User: A helix-borne tryptophan stands out in the binding site of this VapC family toxin from Betaproteobacteria, and an antibody Fv is the binder.

Target: MPLLDASAILAYLHGEPGWQAVEPAILDGSAYASPVNVAEVLGKLIDRGVPPDDAQASLAILDLKPLPFAAQEATETARLRAQTRSRGLSLGDRACLATARLHGMAVVTADRVWLDLADSLRLDIQCIRPDASASH

Starting Fv: VH: QVQLVQSGAEVKKPGASVKVSCKASGYTFLVHAINWVRQAPGQGLEWMGNIINYLGDTNYNEKFKNRVTMTRDTSTSTVYMELSSLRSEDTAVYYCARGPPSQWKYWGQGTLVTVSS VL: DIVMTQSPDSLAVSLGERATINCKSSQSLFNSQVNKNVLTWYQQKPGQPPKLLIYWASTRASGVPDRFSGSGSGTDFTLTISSLQAEDVAVYYCQNFDEYPPTFGGGTKVEIK

Predicted starting complex, target first:
């Protein structure tokens, strides 16, 4: 059951490279997202001039399963700040990782920097972008 | 519910331009890319490019990038494909199509463009 | 660009018999992150736009009869019509979208023998 971050959702919406790694979970109804990352996606669409009601409608067609973002997710997000400070992760990025850790979920992202965190956070992290230099 | 309705057939001379419209209805359509595919008589399908309706961002097939322009008018839920410097080999049916990237479920009825002297 | 090659160019099959259409890609369409192949099949009848049949190599689209099936992996793919019906007379296209640009095979015309 993959938890999608904002970058993965946007890659699918726009048909960007890596959309192939996102689409099956959306089509079979197994994709999840935090409300924090949904807000981030809506904000990026609005910043590009999409009317808010239309941005909301575009997200609605994906039928992403929500996960709560309550006190325990907020606390876990804060705990990750120290572990991720040197990596430049946003609040939304940390919210996604924290939610995934609390719910035991795999994370799907377009940000390769997150792969370096998989072992330390004990998370299954998939990056949808191929690493042209990685052949290990 | 989701429909793509294209403009009517056109006859053009070599060197002219043609602009084909594709009007979408349905809220779910407005958030997905519109793909343009052409089919010369008796020939297969050829992807020309797409436009992301609300963003206006385009991806063009390299074969057409210097002759094709795709635009949108969000107020009328319409996208346009303009092909310039027409040649006889541009005679084709031009389709607009929409859906998830792996599956273009919705197609316009097609617009025949005939290029002849 | 990924080149998609279909064979045969045309095929005549008796009603109720099996029709088999092959599609070969110039590079693998297998995506290891989802363990699926990025290949789509379309049906096109005369005077009509293409109609979606199969996506992700083997998943039938909604409303597509069970006699249509897709198989294959990597570079070699097959569309099978297990018992040809009169309404299946059409041209069939495979499509890749593993990368930009999406590309189509040349088509296979299926006729009744």
């Amino acid at each position: 059951m993959p938890l999608l971050d904002a970058s993965a959702i946007l890659a699918y919406l726009h048909g960007e490279p890596g959309w192939q790694a996102v689409e099956p979970a959306i089509l079979d109804g197994s994709a999840y997202a935090s409300p924090v990352n949904v807000a981030e996606v809506l904000g990026k669409l609005i910043d590009r001039g999409v009317p808010p009601d239309d941005a909301q409608a575009s997200l609605a067609i994906l039928d992403l399963k929500p996960l709560p973002f309550a006190a325990q997710e907020a606390t876990e997000t804060a705990r990750l700040r120290a572990q991720t400070r040197s990596r430049g992760l946003s609040l939304g990025d940390r919210a996604c990782l924290a939610t995934a850790r609390l719910h035991g979920m795999a994370v799907v992202t377009a940000d390769r920097v997150w792969l370096d965190l998989a072992d330390s956070l004990r998370l299954d992290i998939q990056c949808i972008r191929p690493d042209a230099s990685a052949s290990h | 519910q989701v429909q793509l309705v294209q403009s009517g057939a056109e006859v053009k001379k070599p060197g002219a331009s043609v602009k084909v419209s594709c009007k979408a209805s349905g809220y779910t359509f407005l958030v997905h890319a519109i793909n343009w595919v052409r089919q010369a008589p008796g020939q297969g399908l050829e992807w020309m490019g797409n436009i992301i309706n609300y963003l206006g961002d385009t991806n063009y097939n390299e074969k057409f990038k210097n002759r094709v322009t795709m635009t949108r008018d969000t107020s009328t839920s319409t996208v346009y494909m303009e092909l310039s410097s027409l040649r006889s080999e541009d005679t084709a049916v031009y389709y607009c199509a929409r859906g998830p990237p792996s599956q273009w479920k919705y197609w316009g009825q097609g617009t025949l463009v005939t290029v002849s002297s | 660009d990924i080149v998609m090659t279909q064979s045969p160019d045309s095929l005549a099959v008796s009603l109720g018999e099996r029709a088999t259409i092959n599609c070969k890609s110039s590079q693998s369409l297998f995506n290891s992150q989802v363990n699926k192949n990025v290949l789509t099949w379309y049906q096109q009848k005369p005077g009509q736009p293409p109609k979606l049949l199969i996506y992700w190599a083997s998943t039938r689209a909604s409303g597509v009869p069970d006699r249509f099936s897709g198989s294959g992996s990597g570079t070699d793919f097959t569309l099978t019509i297990s018992s040809l019906q009169a309404e299946d007379v059409a041209v069939y296209y495979c499509q890749n979208f593993d990368e930009y640009p999406p590309t189509f095979g040349g088509g296979t015309k299926v006729e009744i023998k």

Reply: That is Trp19, near Gln20 and Glu23. Target residues go unprefixed; H: and L: mark the binder's heavy and light chains, each numbered sequentially. All structures and binding outcomes here are computed, not measured.

User: With the starting design as the reference, will L:p.Asn31Thr and L:p.Asp98Thr let the binder engage more strongly?

Reply: No, about as strongly, by prediction. L:Thr31 in CDR-L1 grazes Gln20 as asparagine does, and position 98 in CDR-L3 keeps its backbone hydrogen bond to Gln20, which needs no particular side chain. The reference stays.

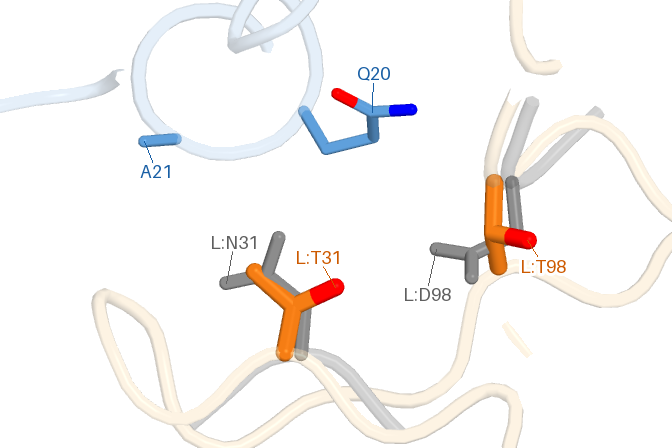
L:p.Asn31Thr and L:p.Asp98Thr near Gln20 and Ala21, with old side chains gray, new ones orange and target residues blue. Here and below, any dashes link polar atoms that lie close in one sampled model; the text goes by what most predictions agree on, which may be fewer bonds.

User: Label H:p.Ser102Gly with L:p.Tyr100Ser as gain, loss or neutral.

Reply: A large predicted loss, with no reliable pose. In the reference, H:Ser102 in CDR-H3 rests against Trp19 and hydrogen-bonds to Glu23 through both backbone and hydroxyl, while L:Tyr100 bonds to the Gly15 backbone. Glycine has no hydroxyl, but either replacement could be responsible.

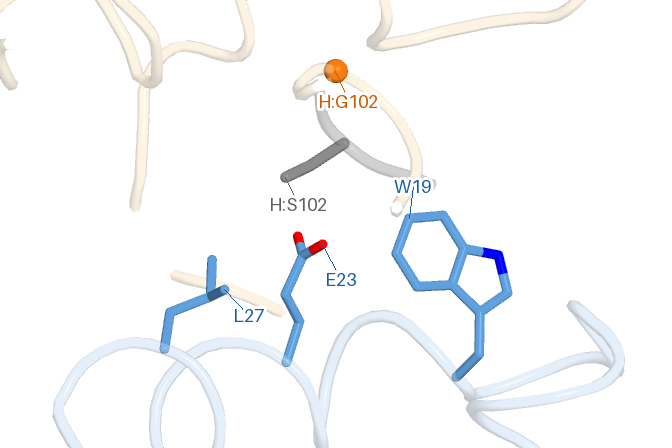
H:p.Ser102Gly beside Trp19, Glu23 and Leu27.

User: Do L:p.Asn31Ile and L:p.Glu99Asp weaken the interaction?

Reply: No, the modelled interaction tightens. L:Ile31 settles against Gln20, which asparagine only grazes, while position 99 stays marginal. Added nonpolar contact plausibly helps, though neither replacement is isolated. This mutant becomes the reference.

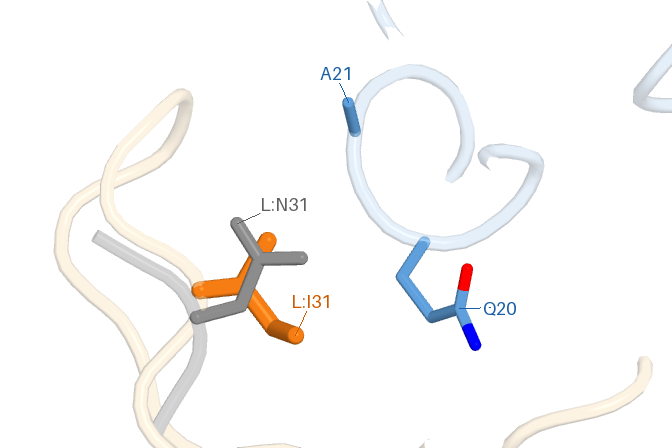
L:p.Asn31Ile beside Gln20 and Ala21.

User: Do H:p.Pro101Val and L:p.Asp99His reduce affinity?

Reply: Yes, predicted affinity drops sharply. H:Pro101 in CDR-H3 lies against both Tyr12 and Trp19; valine keeps only Trp19. Position 99 still just brushes Gln20, so I suspect the loss of proline, whose ring suits aromatic faces and stiffens the loop.

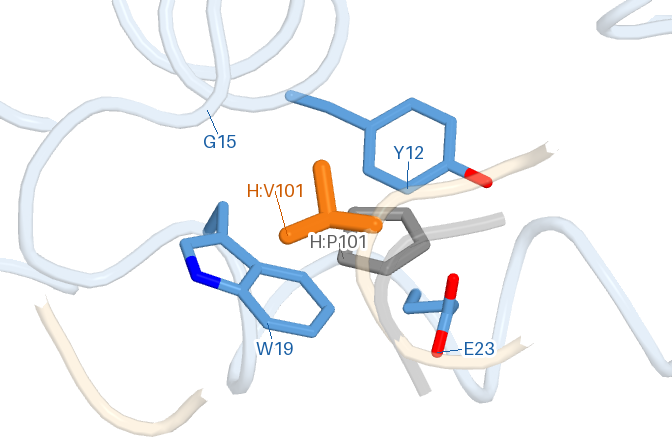
H:p.Pro101Val with Tyr12, Gly15, Trp19 and Glu23.

User: Are H:p.Tyr27Ala and H:p.Pro101Thr bad news for binding?

Reply: Yes, very bad in the prediction, which finds no dependable pose. H:Tyr27 in CDR-H1 hardly reaches Ile61, though it might support its own loop. Threonine puts a polar group where proline meets two aromatic rings.

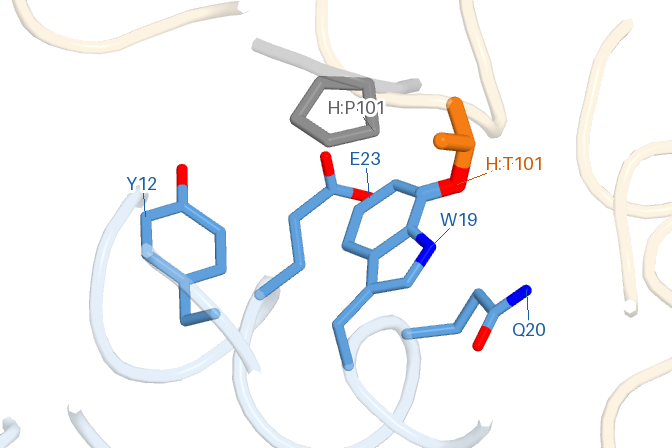
H:p.Pro101Thr with Tyr12, Trp19, Gln20 and Glu23.

User: Will H:p.Ser102Ala and L:p.Asp98Arg strengthen engagement?

Reply: No, it is predicted to be far weaker, with the placement uncertain. Alanine lacks the hydroxyl that bonds to Glu23, and arginine adds bulk and reverses the charge beside Gln20. Either may contribute.

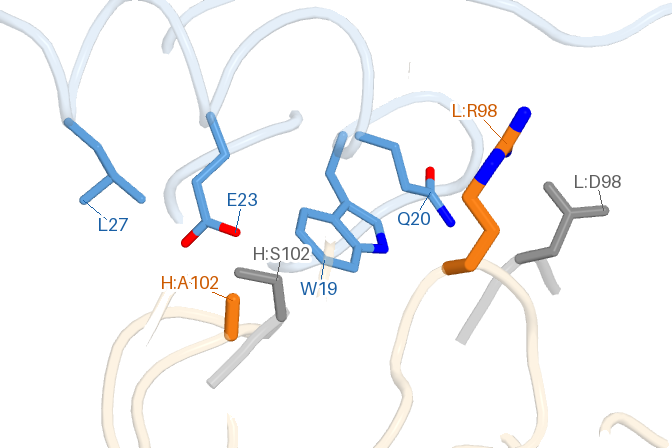
H:p.Ser102Ala and L:p.Asp98Arg with Trp19, Gln20, Glu23 and Leu27.

User: Gain, loss or neutral for H:p.Thr28Pro with H:p.Pro101Val?

Reply: A large computed loss, without a trustworthy pose. H:Thr28 only skims Ile61, although proline there could reshape CDR-H1. Valine at 101 now fares badly with two different partners, strengthening the case for H:Pro101.

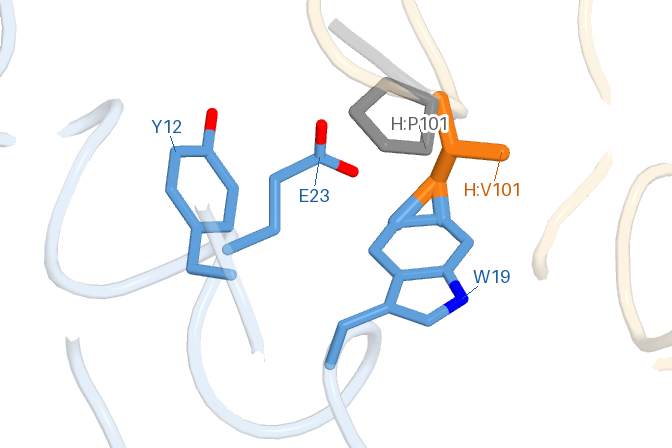
H:p.Pro101Val beside Tyr12, Trp19 and Glu23.

User: Do H:p.Ser102Asn and L:p.Asp98Gly weaken the interaction?

Reply: Yes, severely in the model, and no clear pose emerges. Asparagine can hydrogen-bond but may be too large for serine's place between Trp19 and Glu23. Glycine could also loosen the backbone that bonds to Gln20.

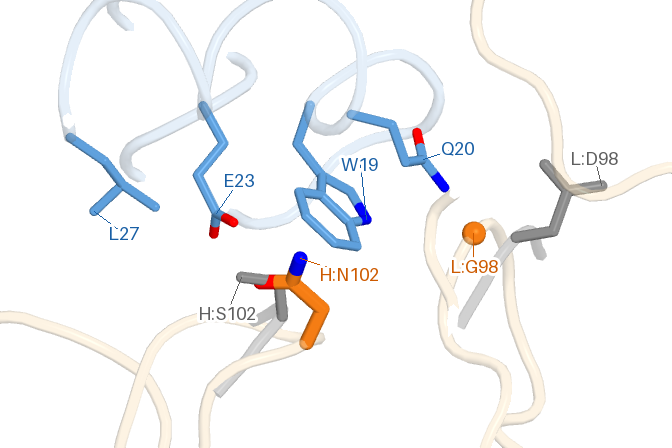
H:p.Ser102Asn and L:p.Asp98Gly, laid onto the reference pose, with Trp19, Gln20, Glu23 and Leu27.

User: Do H:p.Tyr54Met and H:p.Pro101Val lower affinity?

Reply: Yes, expected affinity falls steeply and the pose is unresolved. H:Tyr54 in CDR-H2 nestles among Leu13, His14, Leu45 and Val50, hydrogen-bonding to His14 and the Leu13 backbone. Methionine offers neither ring nor hydroxyl, but the accompanying valine obscures its effect.

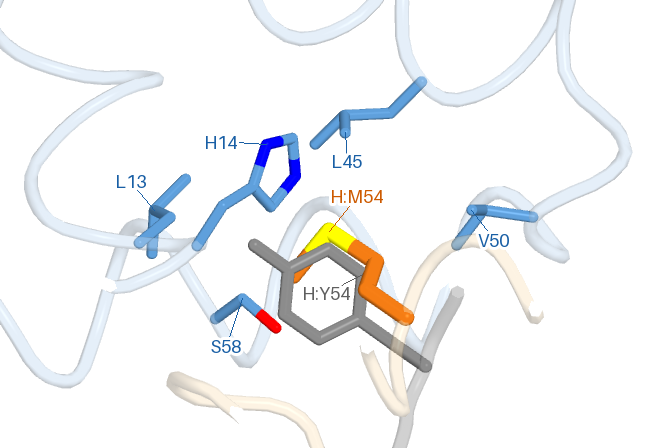
H:p.Tyr54Met among Leu13, His14, Leu45, Val50 and Ser58.

User: Are H:p.Pro101Ala and L:p.Asp99Phe bad news?

Reply: Yes, predicted binding is far worse, with no settled pose. Alanine offers Tyr12 and Trp19 less surface than proline, and phenylalanine puts bulk at a position that scarcely meets Gln20. Losing proline is again the common thread.

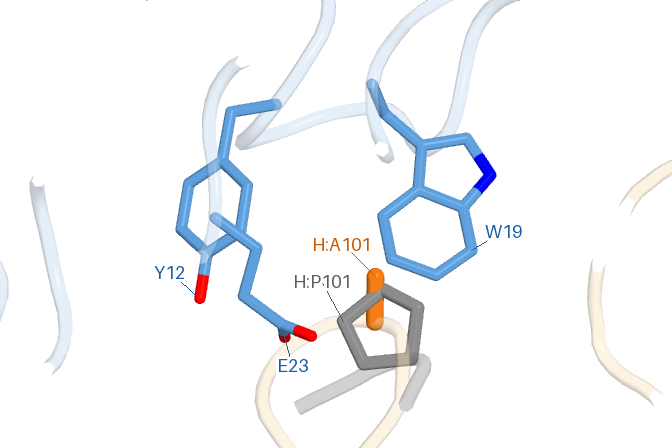
H:p.Pro101Ala beside Tyr12, Trp19 and Glu23.

User: Will H:p.Ser102Gly and L:p.Trp56Gln make the binder engage more strongly?

Reply: No, much less strongly, says the model, which cannot place it reliably. L:Trp56 in CDR-L2 covers Gln20 and Pro24 and hydrogen-bonds to Glu23. This mutant removes that broad ring and the serine hydroxyl, probably undermining the hold on Glu23 from both chains.

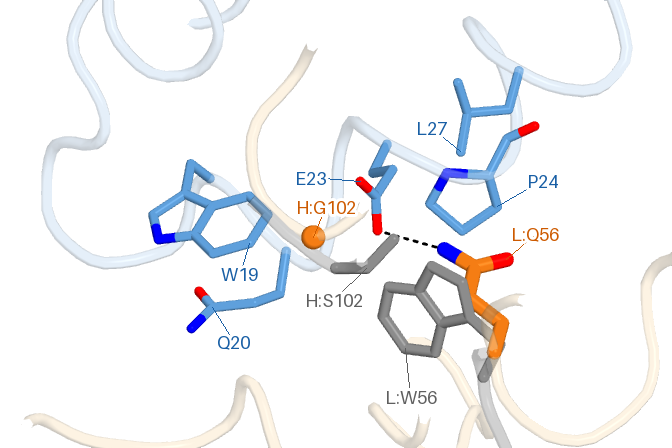
L:p.Trp56Gln and H:p.Ser102Gly with Trp19, Gln20, Glu23, Pro24 and Leu27.

User: How would you label H:p.Tyr54Glu with H:p.Ser102Thr?

Reply: A large predicted loss. H:Glu54 keeps a hydrogen bond to His14 but gives up tyrosine's packing and its Leu13 bond; a carboxylate seems ill suited to this largely nonpolar patch. H:Thr102 retains Trp19 and the side-chain bond to Glu23 but loses the backbone one. L:Phe97 also loses its bond to Gln20.

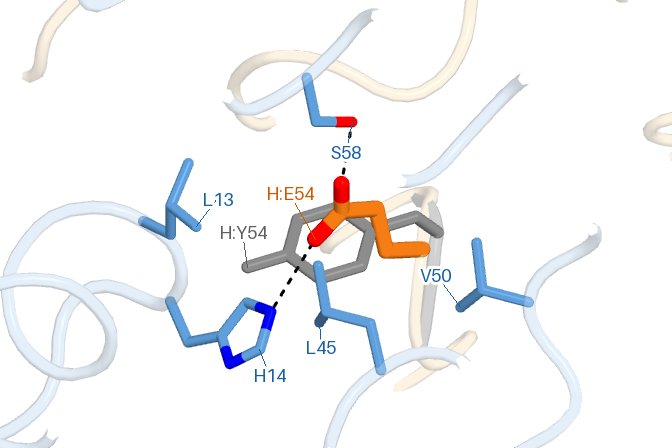
H:p.Tyr54Glu among Leu13, His14, Leu45, Val50 and Ser58.

User: Do H:p.Leu55Glu and L:p.Trp56Thr weaken the interaction?

Reply: Yes, greatly, in a prediction with no convincing pose. H:Leu55 in CDR-H2 lies against His14 and Arg48. Glutamate might pair with that arginine but sacrifices nonpolar surface, and threonine cannot match tryptophan's span from Gln20 to Pro24.

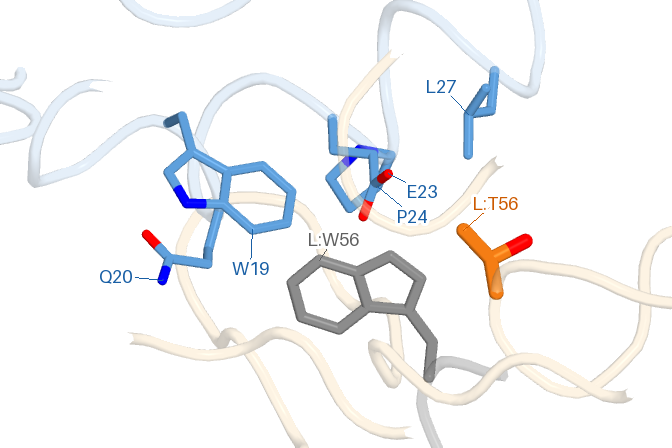
L:p.Trp56Thr with Trp19, Gln20, Glu23, Pro24 and Leu27.

User: Do H:p.Leu55Asp and L:p.Gln33Asn reduce affinity?

Reply: Yes, the computed affinity falls, though less drastically. H:Asp55 makes no lasting target contact, despite the nearby Arg48. In CDR-L1, L:Asn33 keeps Ala21 but loses the hydrogen bond to the Cys127 backbone, perhaps being too short. H:Pro101 also slips off Tyr12.

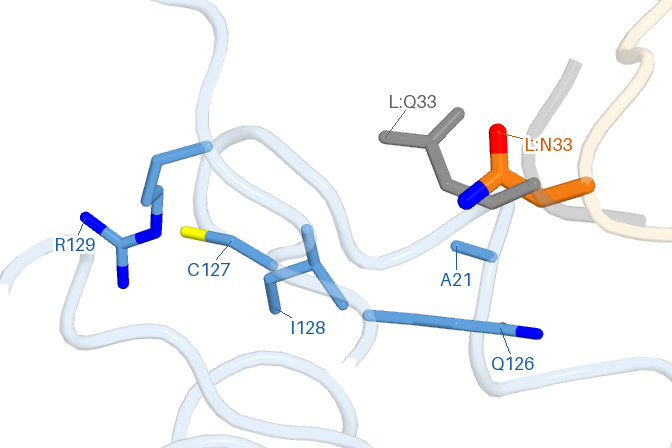
L:p.Gln33Asn with Ala21, Gln126, Cys127, Ile128 and Arg129.

User: Are H:p.Asn53Phe and L:p.Asp99Ser bad news?

Reply: No, they are predicted to be good news. Position 53 in CDR-H2 has no persistent target contact before or after, and position 99 still only brushes Gln20, so contacts do not explain the gain. This mutant becomes the reference.

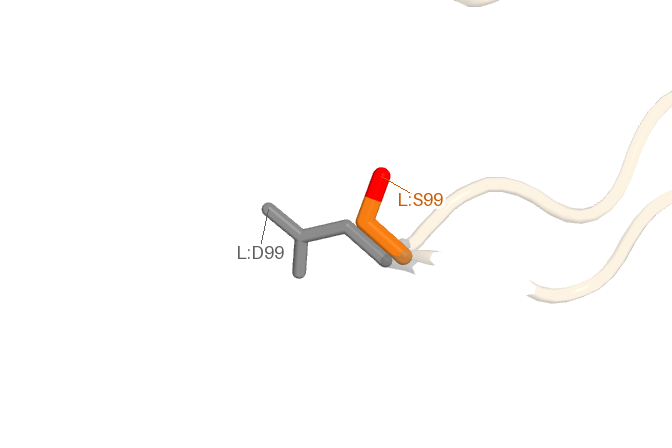
L:p.Asp99Ser, with no target residue close enough to be drawn.

User: Will L:p.Asp98Asn and L:p.Tyr100Asp strengthen engagement?

Reply: Yes, modelled engagement is stronger. Yet position 98 loses its backbone bond to Gln20, position 100 loses its faint touch on Gly15, and L:Val38 shifts from Trp19 to Gln20. The contacts give no clear reason for the gain. This mutant becomes the reference.

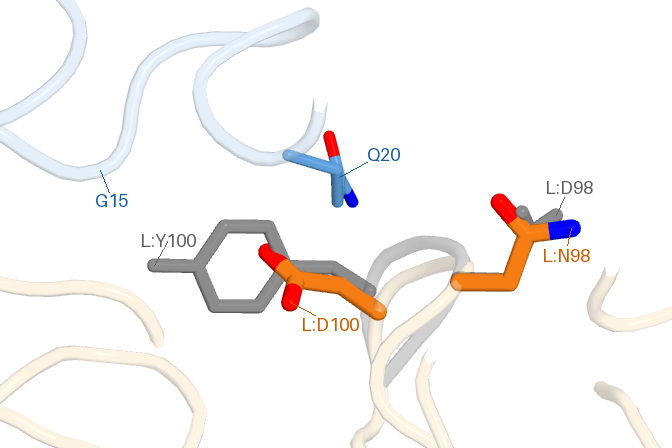
L:p.Asp98Asn and L:p.Tyr100Asp with Gly15 and Gln20.

User: Which design is best overall?

Reply: That last one, predicted to bind far better than the start, with a confidently modelled interface. It carries H:p.Asn53Phe, L:p.Asn31Ile, L:p.Asp98Asn, L:p.Glu99Ser and L:p.Tyr100Asp.

Final Fv: VH: QVQLVQSGAEVKKPGASVKVSCKASGYTFLVHAINWVRQAPGQGLEWMGNIIFYLGDTNYNEKFKNRVTMTRDTSTSTVYMELSSLRSEDTAVYYCARGPPSQWKYWGQGTLVTVSS VL: DIVMTQSPDSLAVSLGERATINCKSSQSLFISQVNKNVLTWYQQKPGQPPKLLIYWASTRASGVPDRFSGSGSGTDFTLTISSLQAEDVAVYYCQNFNSDPPTFGGGTKVEIK

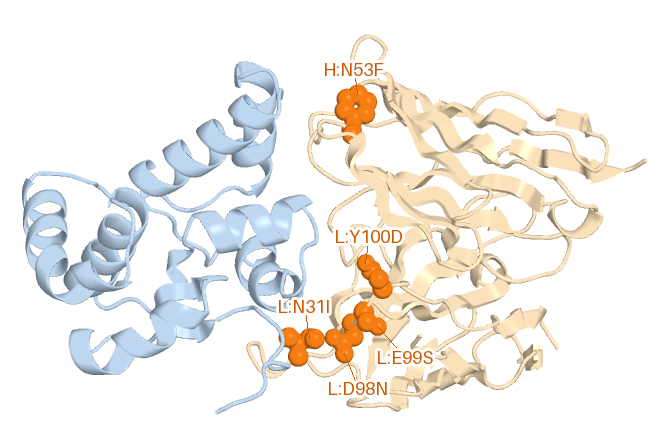
The final complex, target pale blue and binder pale orange, with side chains that differ from the start as orange spheres.

User: What does this target want from a binder?

Reply: The predictions favor proline at H:101 against Tyr12 and Trp19, and a small hydroxyl-bearing serine at H:102 for Glu23. Every mutant replacing either fares far worse, although replacements always come in pairs.

They also favor tryptophan at L:56 over Gln20, Glu23 and Pro24, tyrosine at H:54 in the Leu45 and Val50 patch, leucine at H:55 against His14, glutamine at L:33 reaching Cys127, and nonpolar isoleucine at L:31 on Gln20. In the final model, L:Phe97 also contacts Trp19 and Gln20, and H:Asp57 forms a salt bridge with Arg48.

The predictions argue against acids at H:54 or H:55 and against shrinking L:Trp56. The room for change appears to lie at the rim, at H:53 and L:98 to L:100, where the best design has phenylalanine and three small polar residues.